Designing a minibinder against a Nocardia anti-sigma factor

Target, an anti-sigma factor from Nocardia: MGMVEKVSPDAGTTAVGFQVPADAAQLMMVRALTETIALVADFGIDEATDIRLAVDEVVSALIVDAAAGSVIDCTFTASDTTMDVRVAAVTTTAGGPDTAGFGWHIVSTLTQWVKTESSDYDAAVGGHPTVVEFRWARGGTDVD

Starting minibinder: MNEEFIRELEELLEELKSKGNKNLEPVIEAVEQFIEEIKKNGISPERFREIKRVIKKMIKKALQ

Computed backbone of the complex, before any changes:
Amino acid sequence: MGMVEKVSPDAGTTAVGFQVPADAAQLMMVRALTETIALVADFGIDEATDIRLAVDEVVSALIVDAAAGSVIDCTFTASDTTMDVRVAAVTTTAGGPDTAGFGWHIVSTLTQWVKTESSDYDAAVGGHPTVVEFRWARGGTDVD
Amino acid sequence: MNEEFIRELEELLEELKSKGNKNLEPVIEAVEQFIEEIKKNGISPERFREIKRVIKKMIKKALQ
């Protein structure tokens, strides 16, 4: 069943996630699920809002270049003071999000670090596997 | 409504420039880009509040 948990070496960490079609119509669902995940992980309202805003910028950027019929896969891994987010997409180009653009500037402001990688074209999925990862940390750069 | 949001950001921009602090130059540039974005695409009240909060964080980081 889709609810069956696999045996995992994730003792002490919690990873949850979701997939949505790579379509702007899904952004409301992405925002709602992200905010809920952050609140359940015991982040405050302002913290959850920042995490959601960062996810929204990343997912929006990936949807712009998403391969037709593809999905956006979001994975969230919480610790006491951090939320690590991995957003995977299949893009039509290998460039990834524009790291000089305003949206990337927003994500960089809200997060401790953000990075992106694109792979070579993969005919099995019909595009370039592309990943954006970031770490949101309580207090931002205050945590060393 | 968008005009009110733009006016609010323009007032903030004048305040930032009046401080004469070079560390605020990237923030000033970002606010100018954001004003331009609102003029072209509009913005909801909810998103405007969110972006204002990001700008405050940008200012805080720039002054550290």

All structures and outcomes here are computed predictions, and none has been tested by experiment.

1. Problem: How does K61Y, in the binder's helix 3, compare with the starting design? Solution: It ranks lower. Binder Lys61 hydrogen-bonds to the backbone of target Thr109, whereas the tyrosine rests against target Thr141. The new contact apparently does not repay the lost bond, and the starting design remains the incumbent, the best so far.

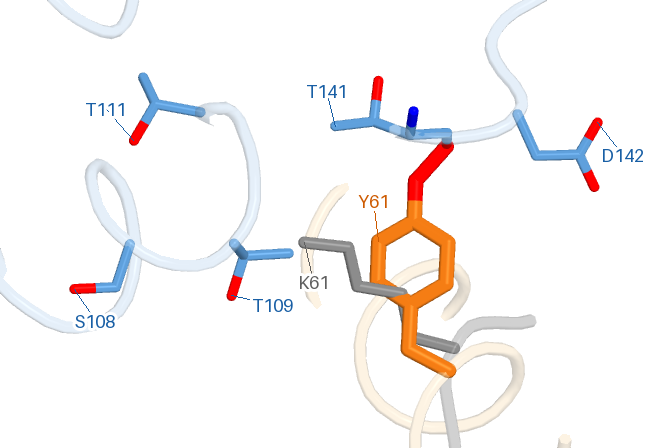
K61Y near target Thr109 and Thr141, with the old side chain gray, the new one orange and the target's residues blue. Only one of the repeated predictions is pictured each time, with dashes for its possible hydrogen bonds; only those that persist from model to model count as bonds in the text.

2. Problem: What follows from making E46D, E50K and Q64N together? Solution: The mutant ranks far lower and cannot be placed reliably on the target. Binder Glu46 and Gln64 have no stable contacts to lose, but Glu50 forms a salt bridge with target Arg52. A lysine there would set positive against positive, a plausible cause that this triple change cannot prove.

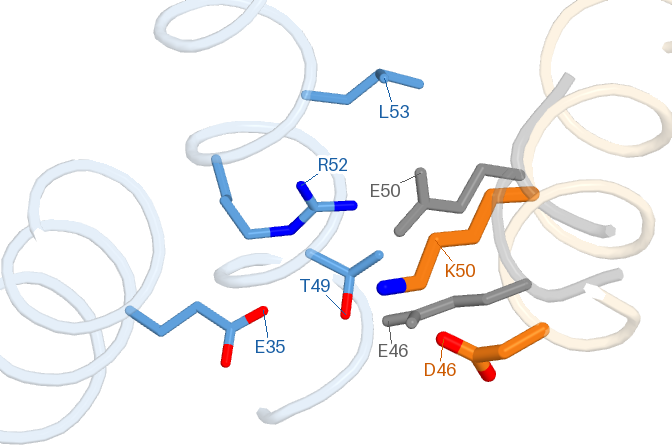
E50K and E46D, with target Thr49, Arg52 and Leu53.

3. Problem: How does the binder fare with A30Y and K57A? Solution: It ranks far lower, and its docking becomes uncertain. In the incumbent, Ala30 on helix 2 sits against target His105, while Lys57 on helix 3 pairs with target Asp50 and leans on target Leu110. Tyrosine may crowd the first site, and alanine lacks the charge and reach for the second.

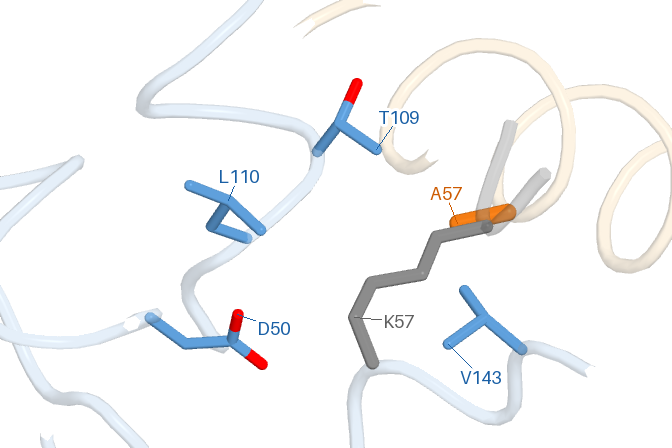
K57A, with target Asp50, Thr109 and Leu110.

4. Problem: Helix 3 receives R47Y, K57H and K61Y. Where does this mutant stand? Solution: It ranks far lower, with no dependable placement. The changes remove the binder side chains that form salt bridges with target Glu57 and Asp50 and a hydrogen bond with the backbone of target Thr109. Mostly uncharged rings are probably poor substitutes for long, flexible, positive side chains here.

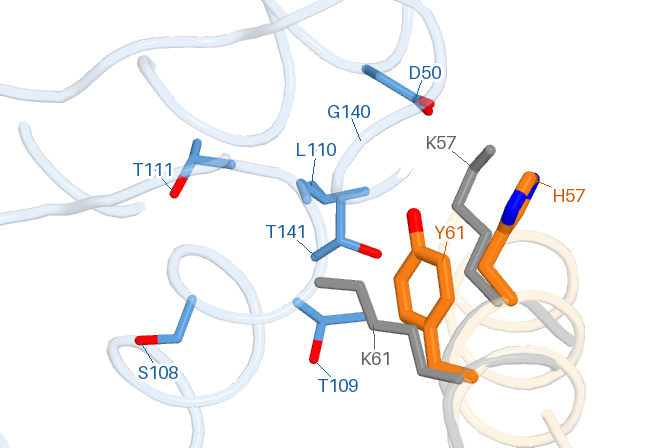
K61Y and K57H laid onto the earlier design's pose, with target Asp50, Thr109 and Leu110.

5. Problem: What does R47E do alone? Solution: This mutant ranks lower, and the prediction settles on no clear arrangement. Binder Arg47 pairs with target Glu57, which lies beside target Asp56. A glutamate would probably be repelled by this acidic patch.

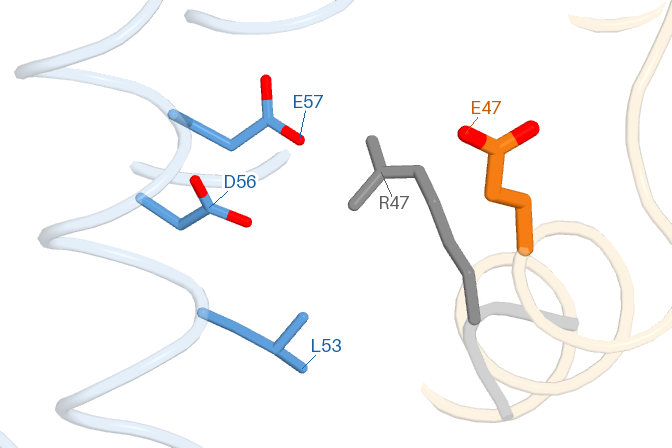
R47E, with target Leu53, Asp56 and Glu57.

6. Problem: How do F34V, E46D and E50G compare with the incumbent? Solution: Together they rank lower, leaving the binder's position in doubt. Binder Phe34 lies against target Phe102, which valine may be too short to reach. Glycine cannot keep binder Glu50's salt bridge to target Arg52 and may also loosen helix 3. Binder residue 46 has no lasting contact to give up.

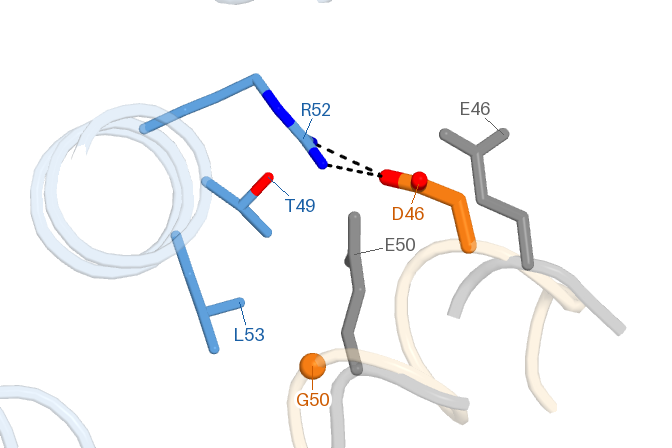
E50G and E46D, with target Thr49, Arg52 and Leu53.

7. Problem: What is the effect of F34L, E50L and R53K? Solution: The mutant ranks about level, so the incumbent stays. Binder Leu34 keeps the contact with target Phe102. Binder Leu50 trades the salt bridge to target Arg52 for contact with target Thr49, and Lys53 drops the bridge that Arg53 makes to target Asp50. Meanwhile, binder Ala30 comes against target Phe102 and Gln33 hydrogen-bonds to its backbone. These gains may offset the losses, and neither bridge appears indispensable.

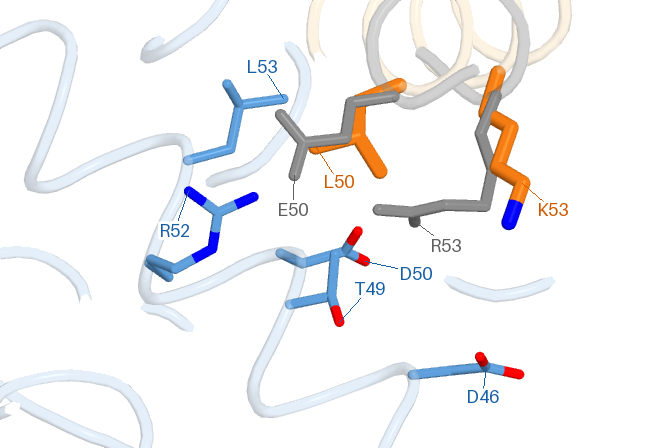
E50L and R53K, with target Thr49, Asp50 and Arg52.

8. Problem: Where do R47K and R53D leave the design? Solution: It ranks lower, without a trustworthy docking. Lysine keeps the charge of binder Arg47, though it may not reach target Glu57 as well. Aspartate at binder position 53 would face Arg53's former partner, target Asp50, with a like charge. Either change could be responsible.

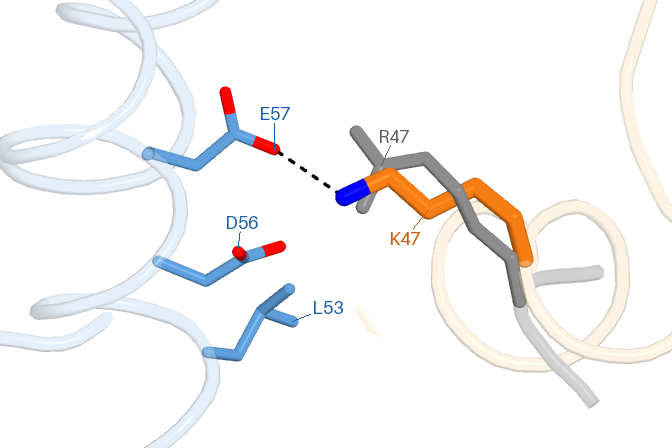
R47K, with target Leu53, Asp56 and Glu57.

9. Problem: How does E37R, in helix 2, fare? Solution: It ranks higher and becomes the incumbent. Binder Glu37 makes no stable contact, whereas arginine forms a salt bridge with target Glu57 and lies against target Phe102. A long side chain with a positive tip seems to suit a site where an acid neighbors an aromatic ring. Binder Gln33 also settles against target Gly101 and Phe102, hydrogen-bonding to the latter's backbone.

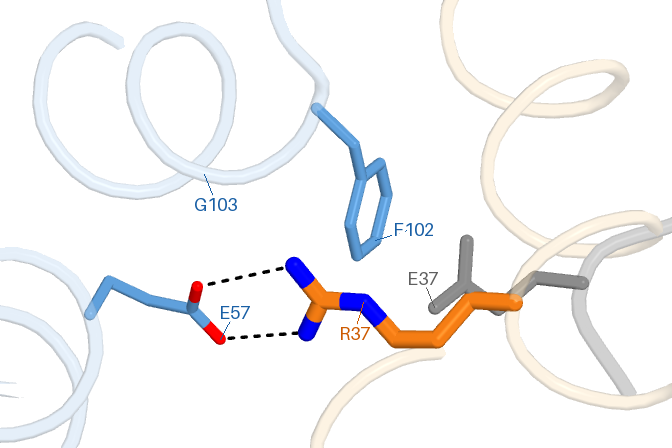
E37R, with target Glu57, Phe102 and Gly103.

10. Problem: What happens when P26N and Q33L are added? Solution: The mutant ranks higher, and both changes are carried forward. Binder Leu33 gives up glutamine's hydrogen bonds to the backbone of target Ala100 and Phe102 but stays against target Gly101 and Phe102, a surface that may prefer a nonpolar partner. Binder Asn26 grazes target His105, where proline has no lasting contact. Removing the proline might also relax helix 2, so the credit cannot be divided.

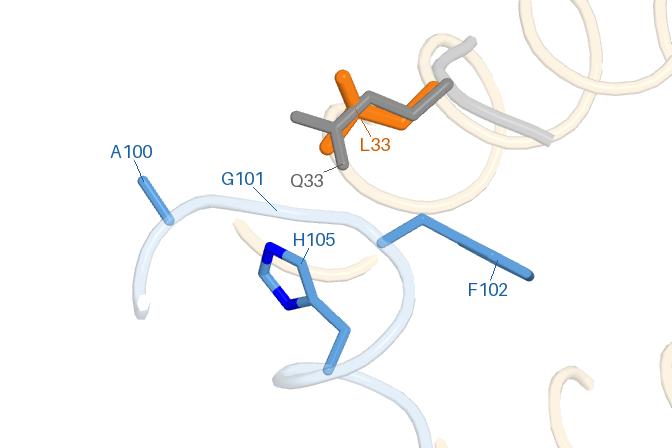
Q33L, with target Ala100, Gly101, Phe102 and His105.

11. Problem: How does the incumbent respond to E29R, F34Y and Q64E? Solution: The mutant ranks far lower and has no reliable placement. Binder Glu29 only brushes target Ala100 and His105, and Gln64 only brushes target Asp142, which a glutamate might repel. Tyrosine adds a polar hydroxyl where binder Phe34 meets target Phe102. This mutant alone cannot tell those effects apart.

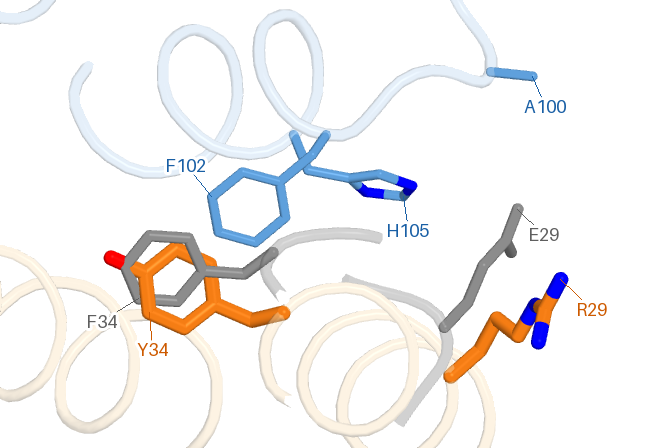
F34Y and E29R, with target Ala100, Phe102 and His105.

12. Problem: R37E restores the starting residue at binder position 37. What results? Solution: The design ranks lower. Glutamate holds neither of arginine's partners, target Glu57 and Phe102. Binder Arg47 also loses the salt bridge it now makes with target Asp56, and Met58 leaves target Ile106. A new contact between binder Ala30 and target Phe102, and less like-charge crowding between binder Arg47 and target Arg52, evidently do not compensate.

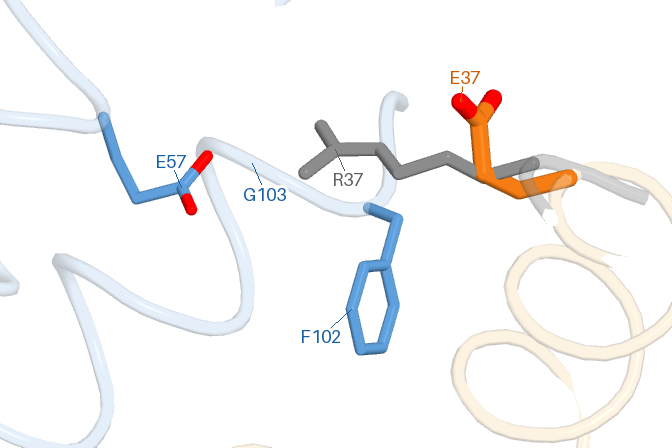
R37E, with target Glu57, Phe102 and Gly103.

13. Problem: What does F34Y do by itself? Solution: It ranks far lower. The tyrosine keeps the contact with target Phe102 and even reaches target Ile106. However, binder Leu33 parts from target Gly101, and binder Arg37 and Arg47 lose their salt bridges to target Glu57 and Asp56. The hydroxyl probably fits poorly in this nonpolar spot and shifts the binder, which could also account for mutant 11.

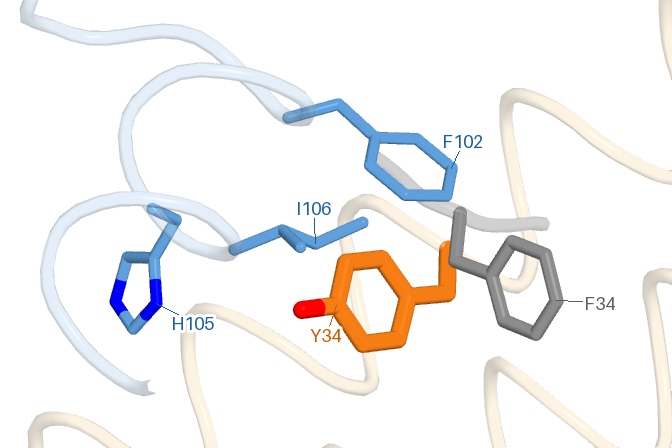
F34Y, with target Phe102, His105 and Ile106.

14. Problem: How do L33W, F34I and V54Y rank as a set? Solution: They rank far lower, and the docking is unresolved. Binder Leu33 and Phe34 cover target Phe102, while Val54 nestles among target Ile106, Thr109 and Leu110. Large rings at positions 33 and 54 may overfill these sites, and isoleucine alters the shape at 34, but no single change is isolated.

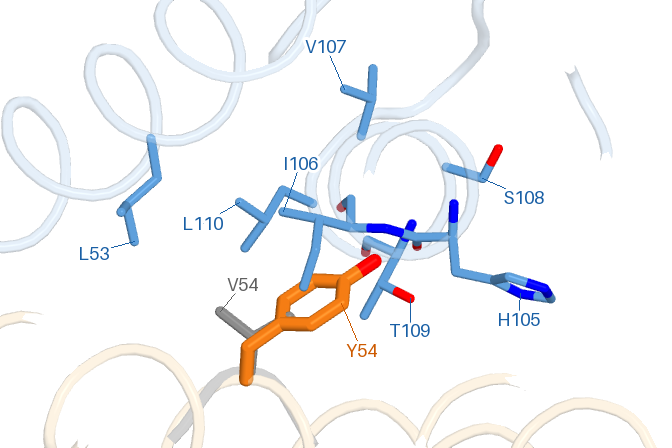
V54Y laid onto the earlier design's pose, with target Ile106, Thr109 and Leu110.

15. Problem: L9T and K19A fall in helix 1, and K22P in helix 2. What is their combined effect? Solution: The mutant ranks higher and takes over as the incumbent with all three changes. None of these binder positions holds a stable contact with the target before or after, so contacts do not explain the gain. An effect on the binder's own fold is possible.

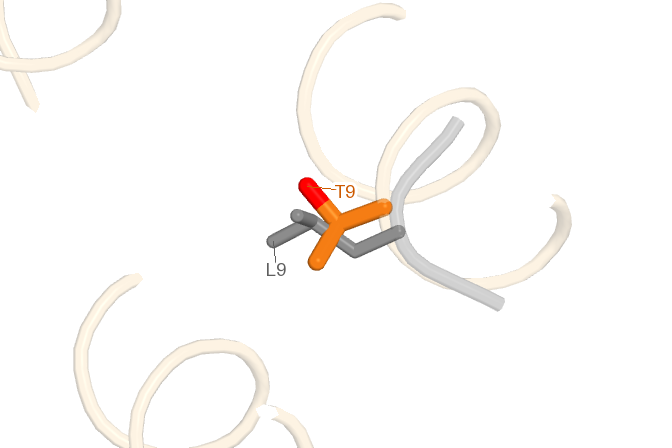
L9T, with no target residue close enough to be drawn.

16. Problem: What comes of R37F with R53V? Solution: This pair ranks far lower. Binder Phe37 keeps neither the salt bridge to target Glu57 nor the contact with target Phe102, and Val53 cannot pair with target Asp50. Binder Arg47 also leaves target Asp56 and the like-charged Arg31, while Met58 leaves target Ile106. Since mutant 7 tolerates losing the bridge from position 53, the loss of Arg37 is the likelier cause, though that is an inference.

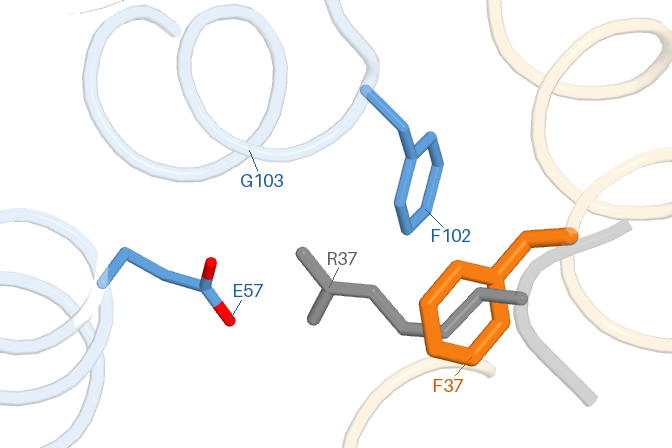
R37F, with target Glu57, Phe102 and Gly103.

17. Problem: How does L33I, a swap between isomers, compare? Solution: It ranks far lower. Binder Ile33 still meets target Phe102 but loses target Gly101, despite a new hydrogen bond elsewhere from binder Lys61 to the backbone of target Ser108. Isoleucine branches closer to the backbone than leucine or glutamine, both of which can reach Gly101, so shape probably matters more here than hydrophobicity alone.

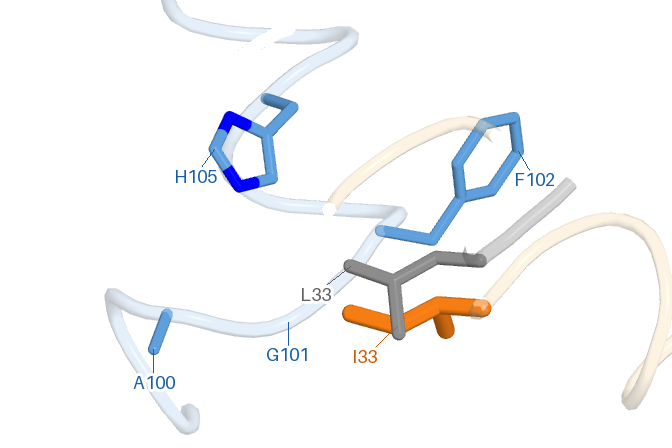
L33I, with target Ala100, Gly101, Phe102 and His105.

18. Problem: Where does M58I, in helix 3, place the design? Solution: The mutant ranks far lower, with no convincing position on the target. Binder Met58 spreads across target His105, Ile106 and Thr109. The shorter, stiffer isoleucine probably cannot follow that surface as a flexible methionine does.

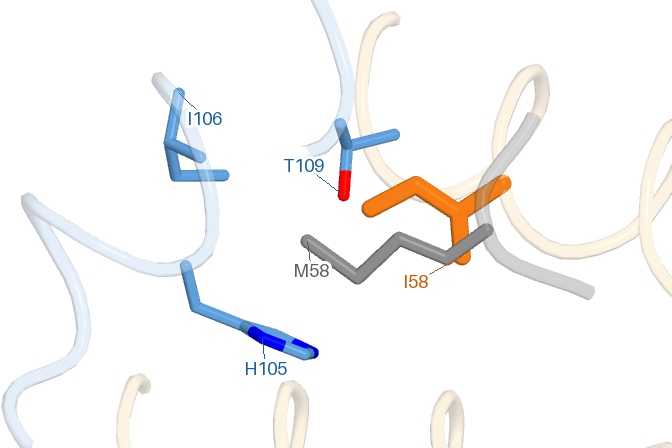
M58I, with target His105, Ile106 and Thr109.

19. Problem: How does a mutant with N26D, A30L and E50D fare? Solution: It ranks far lower. Binder Asp26 loses asparagine's light touch on target His105, and binder Asp50 keeps the salt bridge to target Arg52 but no longer reaches target Leu53. Binder Leu30 extends alanine's contact with target His105 to Phe102 and Ile106, yet Leu33 leaves target Gly101 and Met58 leaves target His105. Binder Arg47 also moves away from target Arg52. The bulkier residue 30 may displace its neighbors, though it is not tested alone.

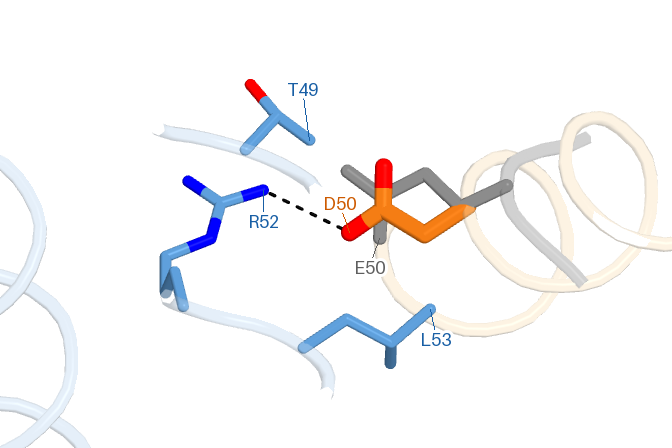
E50D, with target Thr49, Arg52 and Leu53.

The best design overall is mutant 15, which carries L9T, K19A, K22P, P26N, Q33L and E37R. It ranks far higher than the starting design, and its interface is predicted with confidence.

Final sequence: MNEEFIRETEELLEELKSAGNPNLENVIEAVELFIERIKKNGISPERFREIKRVIKKMIKKALQ

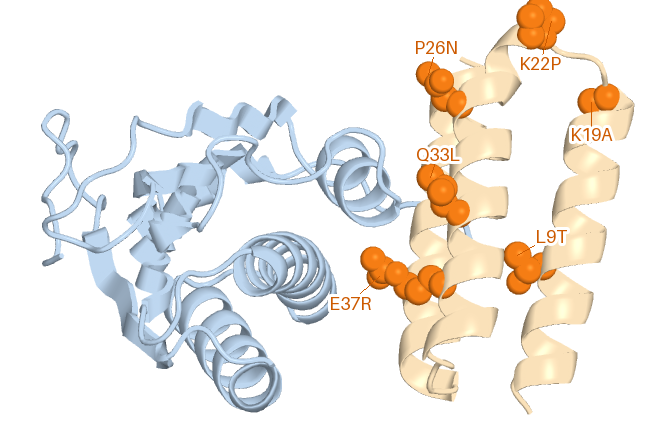
The whole final complex, with the target pale blue, the binder pale orange and the side chains that differ from the start as orange spheres.

The predictions favor a closely fitted nonpolar center, built from binder helices 2 and 3, over the target stretch from Gly101 to Leu110. On helix 2, binder Leu33 covers target Gly101 and Phe102, and Phe34 also meets Phe102, with leucine tolerated at 34 in one combination. Position 30, against target His105, appears best kept small. On helix 3, binder Ile51 meets target Phe102 and Ile106, the compact Val54 fits among target Ile106, Thr109 and Leu110, and the flexible Met58 spans target His105, Ile106 and Thr109.

Around that center, the predictions favor long, positive side chains facing the target's acids: binder Arg37 for target Glu57, Arg47 for target Asp56 and Lys57 for target Asp50. Binder Lys61 supplies a hydrogen bond to the backbone of target Thr109. The bridges from binder Glu50 to target Arg52 and from binder Arg53 to target Asp50 appear more negotiable.

Single changes argue against glutamate at binder positions 37 and 47, tyrosine at 34 and 61, and isoleucine at 33 and 58. Combined changes cast less certain doubt on bulk at 30 and 54 and on reversed charges at 50 and 53. Against this target, an added contact is not expected to help if it costs the surrounding side chains their fit.